# Mutating a nanobody against NADH:ubiquinone oxidoreductase subunit AB1b

Target, NADH:ubiquinone oxidoreductase subunit AB1b: MCRKIPSVGVLCRQYGDLPPLTLETIKERVMYVLKLYDKINPEKLQTSSHFMKDLGLDSLDQVEIIMAMEDEFGFEIPDAEAEKLMTPEEIVQYIADKKDVYE

Starting nanobody, numbered sequentially rather than by an antibody scheme: EVQLVESGGGLVQPGGSLRLSCAASGFTSRRYLESWVRQAPGKGLEWVSYILIRNGLTNYADSVKGRFTISRDNSKNTLYLQMNSLRAEDTASYYCARSELHRREFDVWGQGTLVTVSS

Modelled complex:
């Protein structure tokens, strides 16, 4: 992870090349993964879009999306919590909470 | 080597019941679907049901909904299909098959077990 520090310069070492986790970078990564899902029409995709009601996906698609997010962010989401995540913004908030991201 | 072995097929009267088993050996993953697929004599393949290993999510073809129940015993790595209220049109070879979620095709198939519903 590269970090610009005004008094010291750039520190790009021990964390790899991914940007720091912020609400905005989590959102960007979530939306990127969703736009690559072949059953989602990118023109209909908004952060508030409900996977089933708005995007026409079924329960299996929802599990596939959750598993894609687990792969992207590198942690597992328990089934009881995963079944409640039906919009991109809910996923963003869940990841932010689990990774202790506040801004 | 991954193997799927079906058993439990046989001859049954209309209205009867039968339980099929599919024993899996080798590597498995919570990312897999396990499915029952059938082929009536001289016909194409017809999907019957699936179960997701991760959380037990199931679905059924309309033709069997309410009559068939898919289940899995994770400790025995064995898939089941409970078939009730059998009809002549359920006569088929029944296969268990496995697929990864994001794939549209099955990567491992069993040899099949024949179910005959004699009217």
């Amino acid at each position: 992870m590269c970090r610009k520090i005004p008094s010291v310069g750039v520190l790009c070492r021990q964390y790899g090349d991914l940007p720091p986790l912020t609400l905005e970078t989590i959102k960007e990564r979530v939306m990127y993964v969703l736009k690559l899902y072949d059953k989602i029409n990118p023109e209909k995709l908004q952060t508030s879009s409900h996977f089933m009601k708005d995007l026409g996906l079924d329960s299996l698609d929802q599990v596939e999306i959750i598993m894609a997010m687990e792969d992207e962010f590198g942690f597992e989401i328990p089934d009881a919590e995963a079944e409640k995540l039906m919009t991109p913004e809910e996923i963003v908030q869940y990841i932010a909470d689990k990774k202790d991201v506040y801004e | 080597e991954v193997q799927l072995v079906e058993s439990g097929g046989g001859l049954v009267q209309p209205g009867g019941s039968l339980r099929l088993s599919c024993a899996a050996s080798g590597f498995t993953s919570r990312r897999y679907l396990e499915s029952w697929v059938r082929q009536a004599p001289g016909k194409g393949l017809e999907w019957v049901s699936y179960i997701l290993i991760r959380n037990g999510l199931t679905n059924y073809a309309d033709s069997v909904k309410g009559r068939f129940t898919i289940s899995r015993d994770n400790s025995k790595n064995t898939l089941y299909l409970q078939m009730n209220s059998l009809r002549a049109e359920d006569t088929a070879s029944y296969y268990c098959a496995r697929s990864e979620l994001h794939r549209r095709e099955f990567d491992v198939w069993g040899q099949g077990t024949l179910v005959t519903v004699s009217s």

All structures and binding effects here are computed, not measured.

## Trial 1: R30H, L57Q, R104Y

The binder's Arg30 (CDR1) forms salt bridges with target Glu70 and Glu76, its Leu57 (CDR2) rests on target Ser59 and Leu60, and its Arg104 (CDR3) has no steady partner.

Q: This variant and the incumbent, the best design so far, are predicted to bind about equally. True or false?

A: False; predicted binding is far worse, with no reliable pose. Losing salt bridges and altering a hydrophobic contact could both contribute.

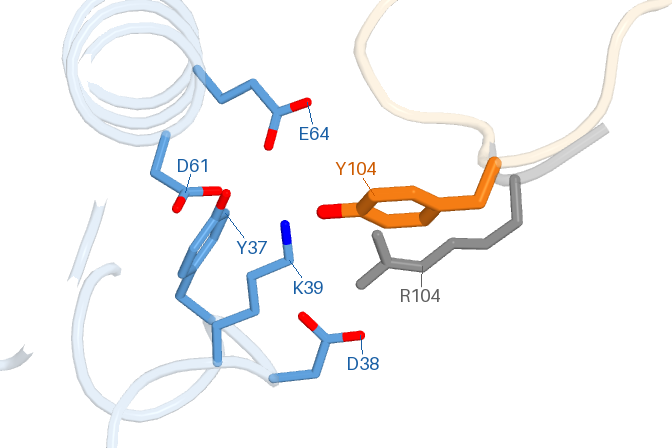
R104Y overlaid on the incumbent's pose near target Asp61 and Glu64, with the old side chain gray, the new one orange and target residues blue. The close-ups each come from a single predicted structure, whose polar contacts are dashed; only those that persist from model to model count as bonds in the text.

## Trial 2: R31I, L101H, H102R

In CDR1, Arg31 lies against target Met67 and pairs with target Asp71. In CDR3, Leu101 touches target Leu60, Glu64 and Met67, and His102 touches target Glu64.

Q: True or false: the variant is predicted to outperform the incumbent.

A: False; it falls far behind and cannot be placed confidently. Isoleucine cannot make a salt bridge, and histidine may fit the leucine's partly hydrophobic site poorly.

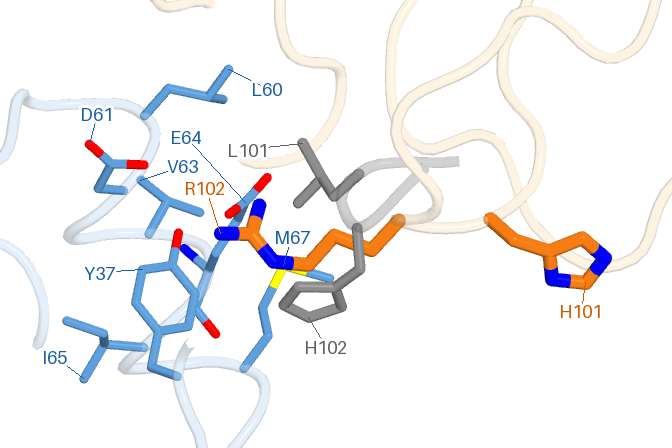
H102R and L101H overlaid on the incumbent's pose near target Leu60, Glu64 and Met67.

## Trial 3: R31N, N55D, L101R

Binder Arg31 and Leu101, both touching target Met67, change along with CDR2's Asn55, which grazes target Val63 and Asp79.

Q: Is the variant expected to bind better or worse than the incumbent?

A: Far worse, with no dependable pose. The new aspartate may repel target Asp79, while arginine puts charge beside hydrophobic side chains.

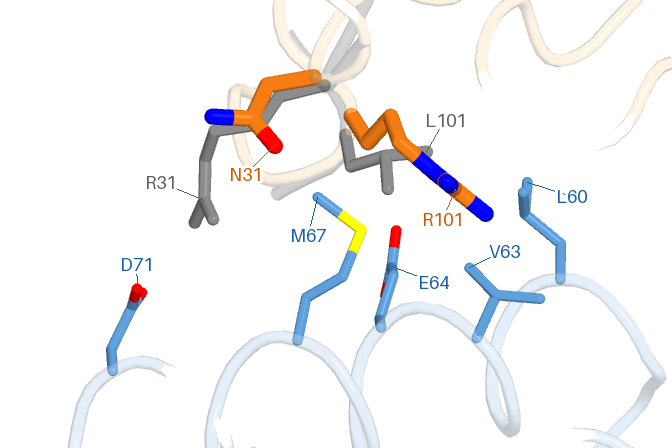
L101R and R31N overlaid on the incumbent's pose near target Leu60, Met67 and Asp71.

## Trial 4: N55T, L57Y, R104N

Of these binder residues, only Leu57 makes firm contact, with target Ser59 and Leu60.

Q: Relative to the incumbent, is this a tighter or looser predicted binder?

A: Much looser, and its placement is uncertain. Position 57 may need leucine's shape, though both trials changing it also remove the binder's Arg104.

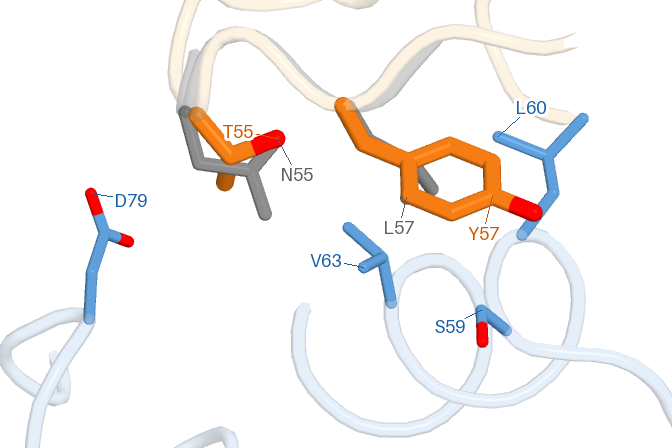
L57Y and N55T overlaid on the incumbent's pose near target Ser59, Leu60 and Asp79.

## Trial 5: R30Y, Y50T

Binder Arg30 pairs with target Glu70 and Glu76, and CDR2's Tyr50 leans on target Leu60.

Q: The variant and the incumbent have about equal predicted affinity. True or false?

A: False; the variant is far worse and has no convincing pose. Tyrosine lacks arginine's charge, and threonine may not reproduce the ring's fit against target Leu60.

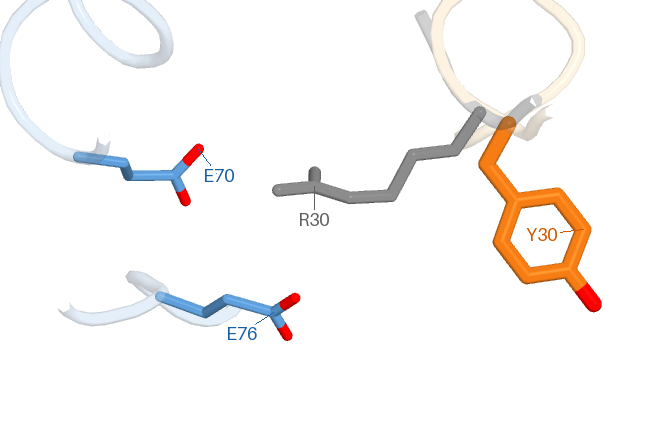
R30Y overlaid on the incumbent's pose near target Glu70 and Glu76.

## Trial 6: Y32D, G56N, H102S

Binder Tyr32 (CDR1) and Gly56 (CDR2) have no steady target contact, while His102 sits against target Glu64.

Q: True or false: modelled binding would beat the incumbent's.

A: True, and all three mutations carry forward. Binder Asp32 and Asn56 find no steady partner, and Ser102 only brushes target Glu64. However, binder Arg31 gains a salt bridge to target Glu70, and Arg104 one to target Glu64. The benefit may be indirect, and no single mutation can claim it.

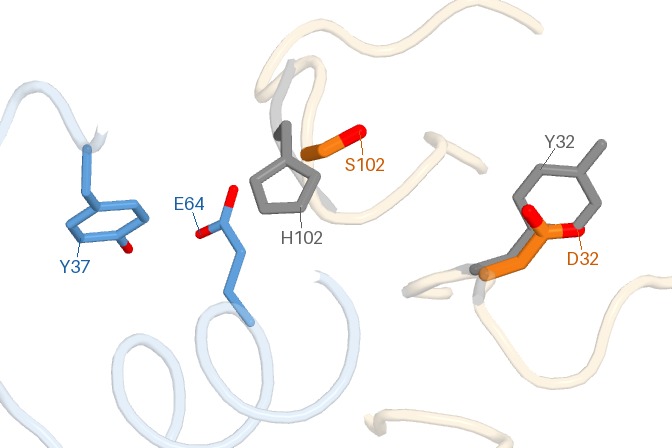
H102S and Y32D with target Tyr37 and Glu64.

## Trial 7: L33I

CDR1's Leu33 now makes only slight contact with target Leu60.

Q: Would predicted binding be better or worse than the incumbent's?

A: Worse, so Leu33 stays. Binder Ile33 and Leu52 both settle against target Leu60, but binder Arg31 loses its salt bridge to target Glu70. Here that loss may outweigh the added packing.

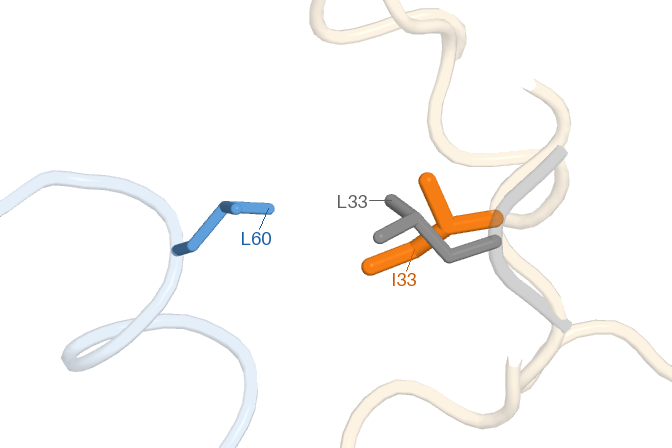
L33I beside target Leu60.

## Trial 8: Y50R, N55S, L57V

In CDR2, Tyr50 touches target Leu60, Leu57 touches target Ser59 and Leu60, and Asn55 skims target Val63 and Asp79.

Q: Is the variant predicted to bind more tightly or loosely than the incumbent?

A: Far more loosely, with no trustworthy pose. A charged arginine and a shorter valine probably disturb the cover over target Leu60.

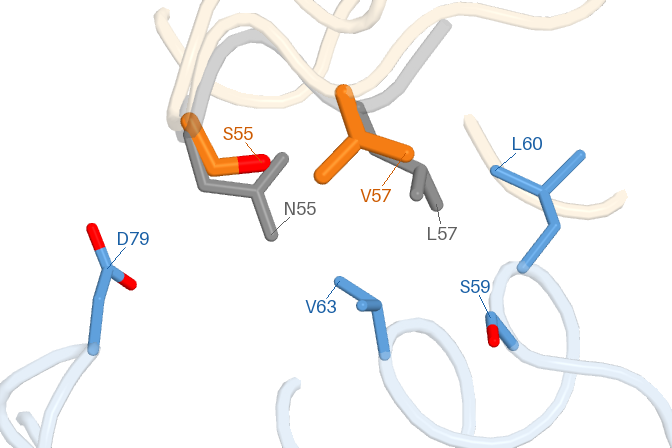
L57V and N55S overlaid on the incumbent's pose near target Ser59, Leu60 and Asp79.

## Trial 9: Y50F, R54K, N55P

Binder Tyr50 and Asn55 change along with CDR2's Arg54, which forms salt bridges with target Glu70 and Asp79 and hydrogen-bonds to the backbone of target Ile77.

Q: The variant should about match the incumbent in computed binding. True or false?

A: False; it is far worse, without a reliable pose. Lysine keeps the charge but lacks the broad guanidinium group that can serve several partners. Proline's rigidity or the lost tyrosine hydroxyl could also matter.

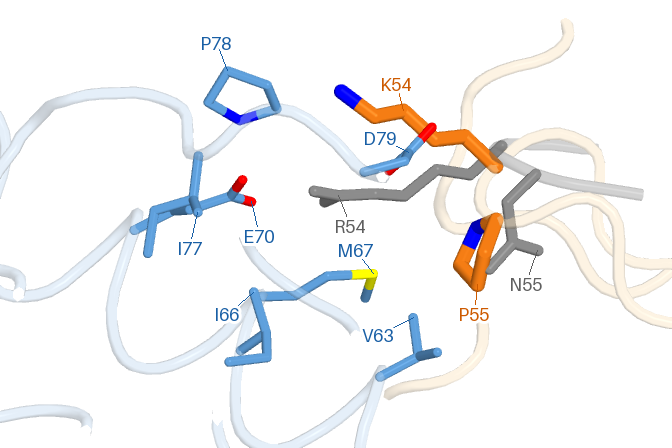
R54K and N55P overlaid on the incumbent's pose near target Glu70, Ile77 and Asp79.

## Trial 10: R103S

CDR3's Arg103 has no steady target partner.

Q: True or false: the variant is expected to outperform the incumbent.

A: False; they roughly tie, and the incumbent stays. Ser103 has no steady partner either, so this arginine seems dispensable. Binder Leu52, Asn55 and Leu101 gain packing on target Leu60, Asp79 and Val63 respectively, without clear benefit.

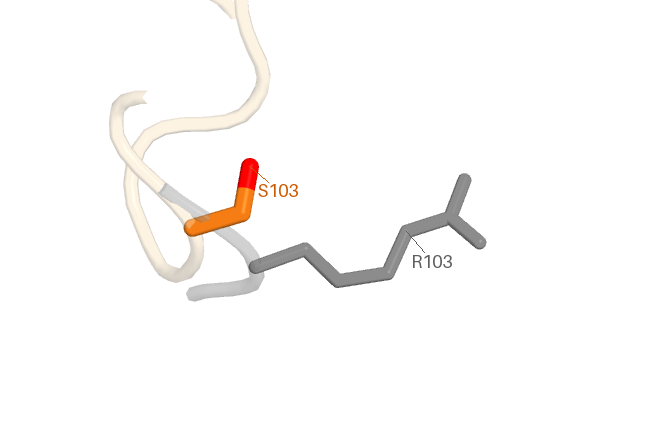
R103S, with no target residue close enough to draw.

## Trial 11: Y50G, L101I, S102T

Binder Tyr50 and Leu101 share target Leu60. Leu101 also reaches target Glu64 and Met67, while binder Ser102 grazes Glu64.

Q: Would the variant bind better or worse than the incumbent in the prediction?

A: Far worse, with no confident placement. Glycine removes the ring entirely, and isoleucine's different branching may not suit position 101.

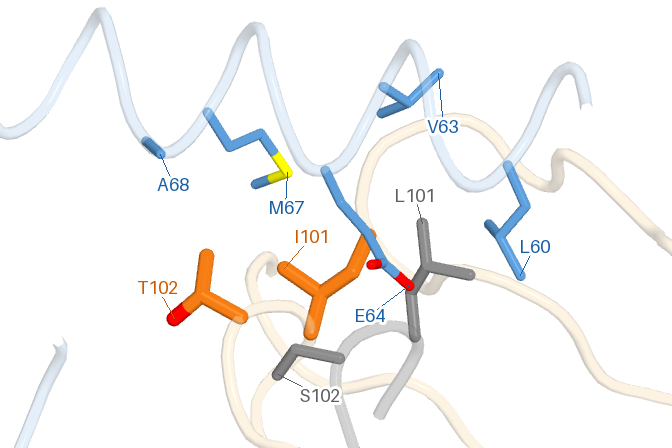
L101I and S102T with target Leu60, Glu64 and Met67.

## Trial 12: R30S, L33I, R103S

Binder Arg30 now only brushes target Glu76 and Asp79, Leu33 grazes target Leu60, and Arg103 has no steady partner.

Q: Relative to the incumbent, is modelled binding tighter or looser?

A: Tighter, and all three mutations carry forward. Neither serine makes steady contact. Binder Ile33 and Leu52 pack against target Leu60, Asn55 meets target Asp79, and Arg104 gains a salt bridge to target Asp58. Binder Arg31 loses target Glu70, and Leu101 loses target Met67.

Alone, L33I hurt and R103S was neutral, so R30S or the combination probably makes the difference.

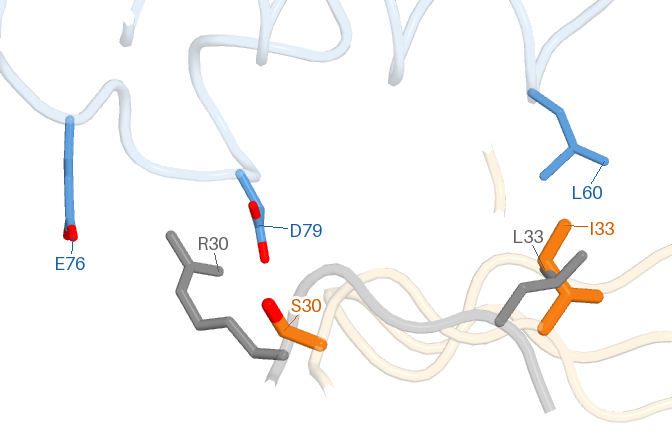
L33I and R30S with target Leu60, Glu76 and Asp79.

## Trial 13: Y50S, R54L, S102Y

Binder Tyr50 touches target Leu60, and Ser102 skims target Glu64. Binder Arg54 lies along target Met67 while bonding to target Glu70, Ile77 and Asp79.

Q: Predicted binding about equals the incumbent's. True or false?

A: False; it is far worse, and the pose is uncertain. Leucine cannot make arginine's polar bonds, and serine offers little to target Leu60; either could be costly.

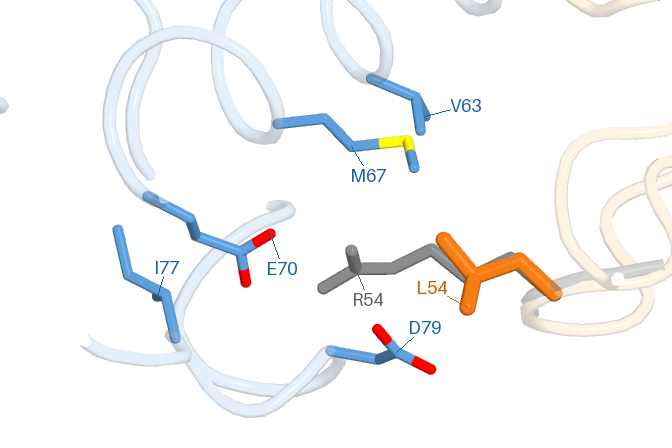
R54L overlaid on the incumbent's pose near target Met67, Glu70 and Asp79.

## Trial 14: E34L, I53V

Neither CDR1's Glu34 nor CDR2's Ile53 steadily touches the target.

Q: True or false: the variant would outdo the incumbent in predicted binding.

A: True, and both mutations carry forward, although neither new residue makes steady contact. Binder Arg31 leaves target Met67 and Asp71 to pair with target Glu64, which binder Arg104 releases. These contacts do not explain the gain; better packing within the nanobody is one possibility.

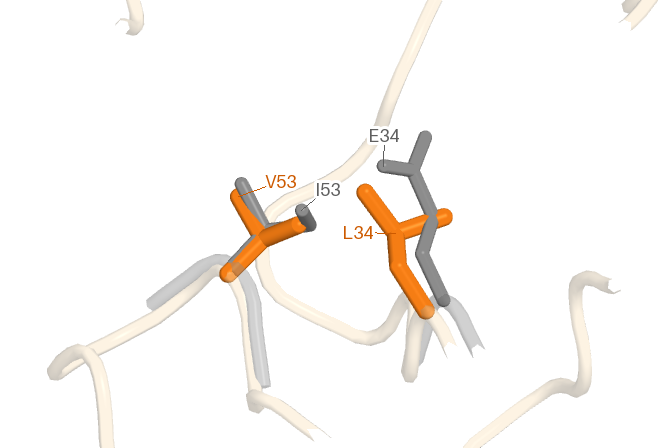
E34L and I53V, with no target residue close enough to draw.

## Trial 15: L52H, R54H, R104K

CDR2's Leu52 covers target Leu60 and Val63, and Arg54 holds target Met67, Glu70, Ile77 and Asp79. Binder Arg104 pairs with target Asp58 and Asp61, touches target Leu60, and lies near the like-charged target Lys39.

Q: Is computed binding better or worse than the incumbent's?

A: Far worse, with no dependable pose. Histidine is more polar than leucine and, unlike arginine, mostly neutral. Lysine may also bridge two aspartates less readily.

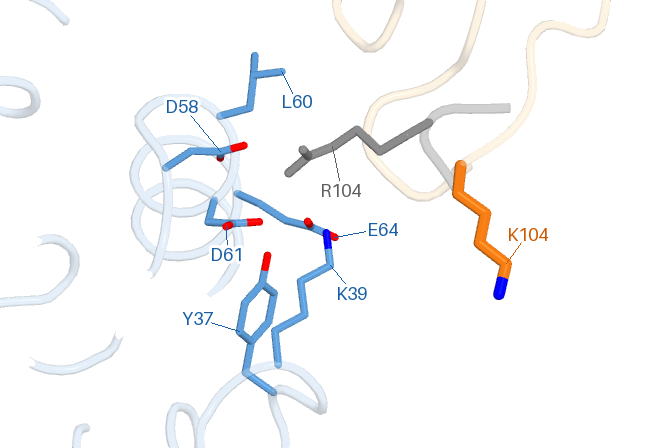
R104K overlaid on the incumbent's pose near target Lys39, Asp58 and Asp61.

## Trial 16: R31M, Y50D, R54G

Binder Arg31 pairs with target Glu64, Tyr50 touches target Leu60, and Arg54's partners include target Glu70 and Asp79.

Q: Is this a tighter or looser predicted binder than the incumbent?

A: Much looser, and it cannot be placed reliably. Removing two positive charges and adding a negative one probably suits this acidic surface poorly.

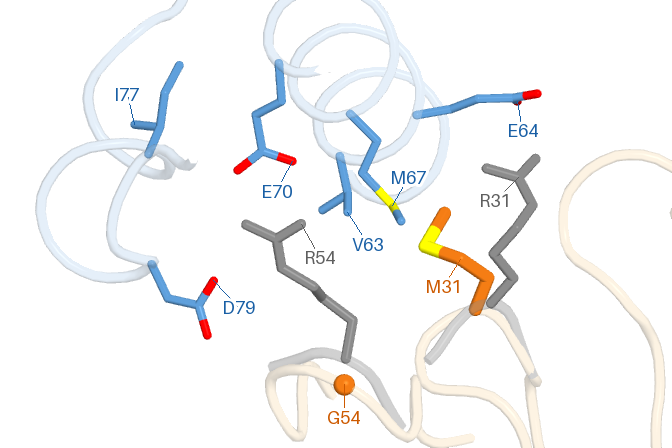
R54G and R31M overlaid on the incumbent's pose near target Glu64, Glu70 and Asp79.

## Trial 17: S102H

CDR3's Ser102 lightly touches target Lys39 and Glu64.

Q: The variant and the incumbent are expected to bind about equally. True or false?

A: False; the variant does better and becomes the incumbent. The restored His102 hydrogen-bonds to target Asp38 and Glu64, makes a backbone hydrogen bond to target Lys39, and packs against Lys39 and Glu64. Its larger polar ring probably reaches partners that serine cannot. At the start it touched only Glu64, so its value seems to depend on the intervening mutations.

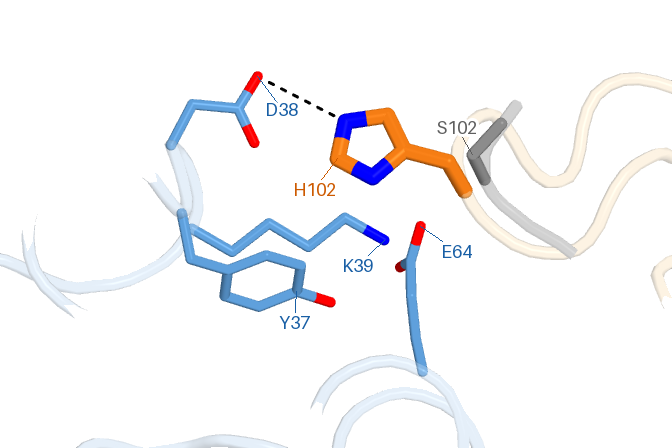
S102H with target Asp38, Lys39 and Glu64.

## Trial 18: Y50L, L101Y, R104I

All three original binder residues touch target Leu60. Leu101 also meets target Glu64, and Arg104 pairs with target Asp58 and Asp61.

Q: True or false: the variant is predicted to surpass the incumbent.

A: False; it falls far short, without a convincing pose. Isoleucine cannot keep the salt bridges, and the other mutations may spoil the fit around target Leu60.

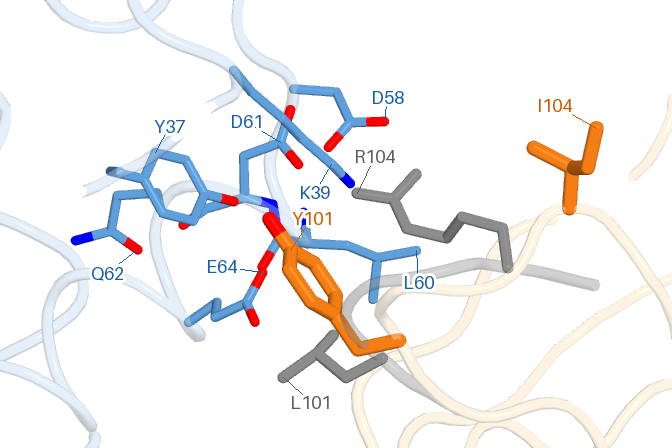
L101Y and R104I overlaid on the incumbent's pose near target Asp58, Leu60 and Asp61.

## What the target wants

The best design comes from trial 17 and carries R30S, Y32D, L33I, E34L, I53V, G56N and R103S. It has a confidently modelled interface and is predicted to bind far better than the start.

Its sequence: EVQLVESGGGLVQPGGSLRLSCAASGFTSSRDILSWVRQAPGKGLEWVSYILVRNNLTNYADSVKGRFTISRDNSKNTLYLQMNSLRAEDTASYYCARSELHSREFDVWGQGTLVTVSS

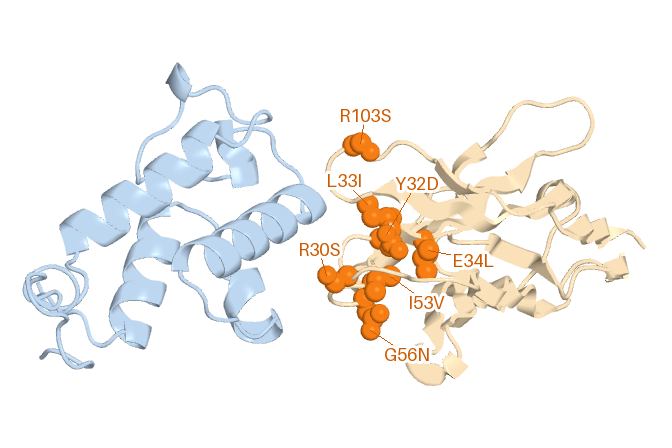
The final complex, with the target pale blue, the binder pale orange and side chains that differ from the start as orange spheres.

The predictions favor a hydrophobic cluster around target Leu60: binder Ile33, Tyr50, Leu52, Leu57 and Leu101, with Ile33 succeeding only in combination. Around it, they favor arginines facing the target's acids: binder Arg31 at Glu64, Arg54 at Glu70 and Asp79, and Arg104 at Asp58 and Asp61. Histidine is preferred to serine at binder position 102, where it can hydrogen-bond to target Asp38, Lys39 and Glu64. Binder positions 30 and 103 can do without arginine.

Two like-charge pairings remain unresolved: binder Glu100 near target Glu64, and binder Arg104 near target Lys39.

The predictions argue against disturbing the cluster's shape or replacing the arginines at 31, 54 and 104. Every variant altering binder Tyr50, Arg54, Leu57 or Leu101 fares far worse, even with similar side chains, although each carries other mutations that may share the blame.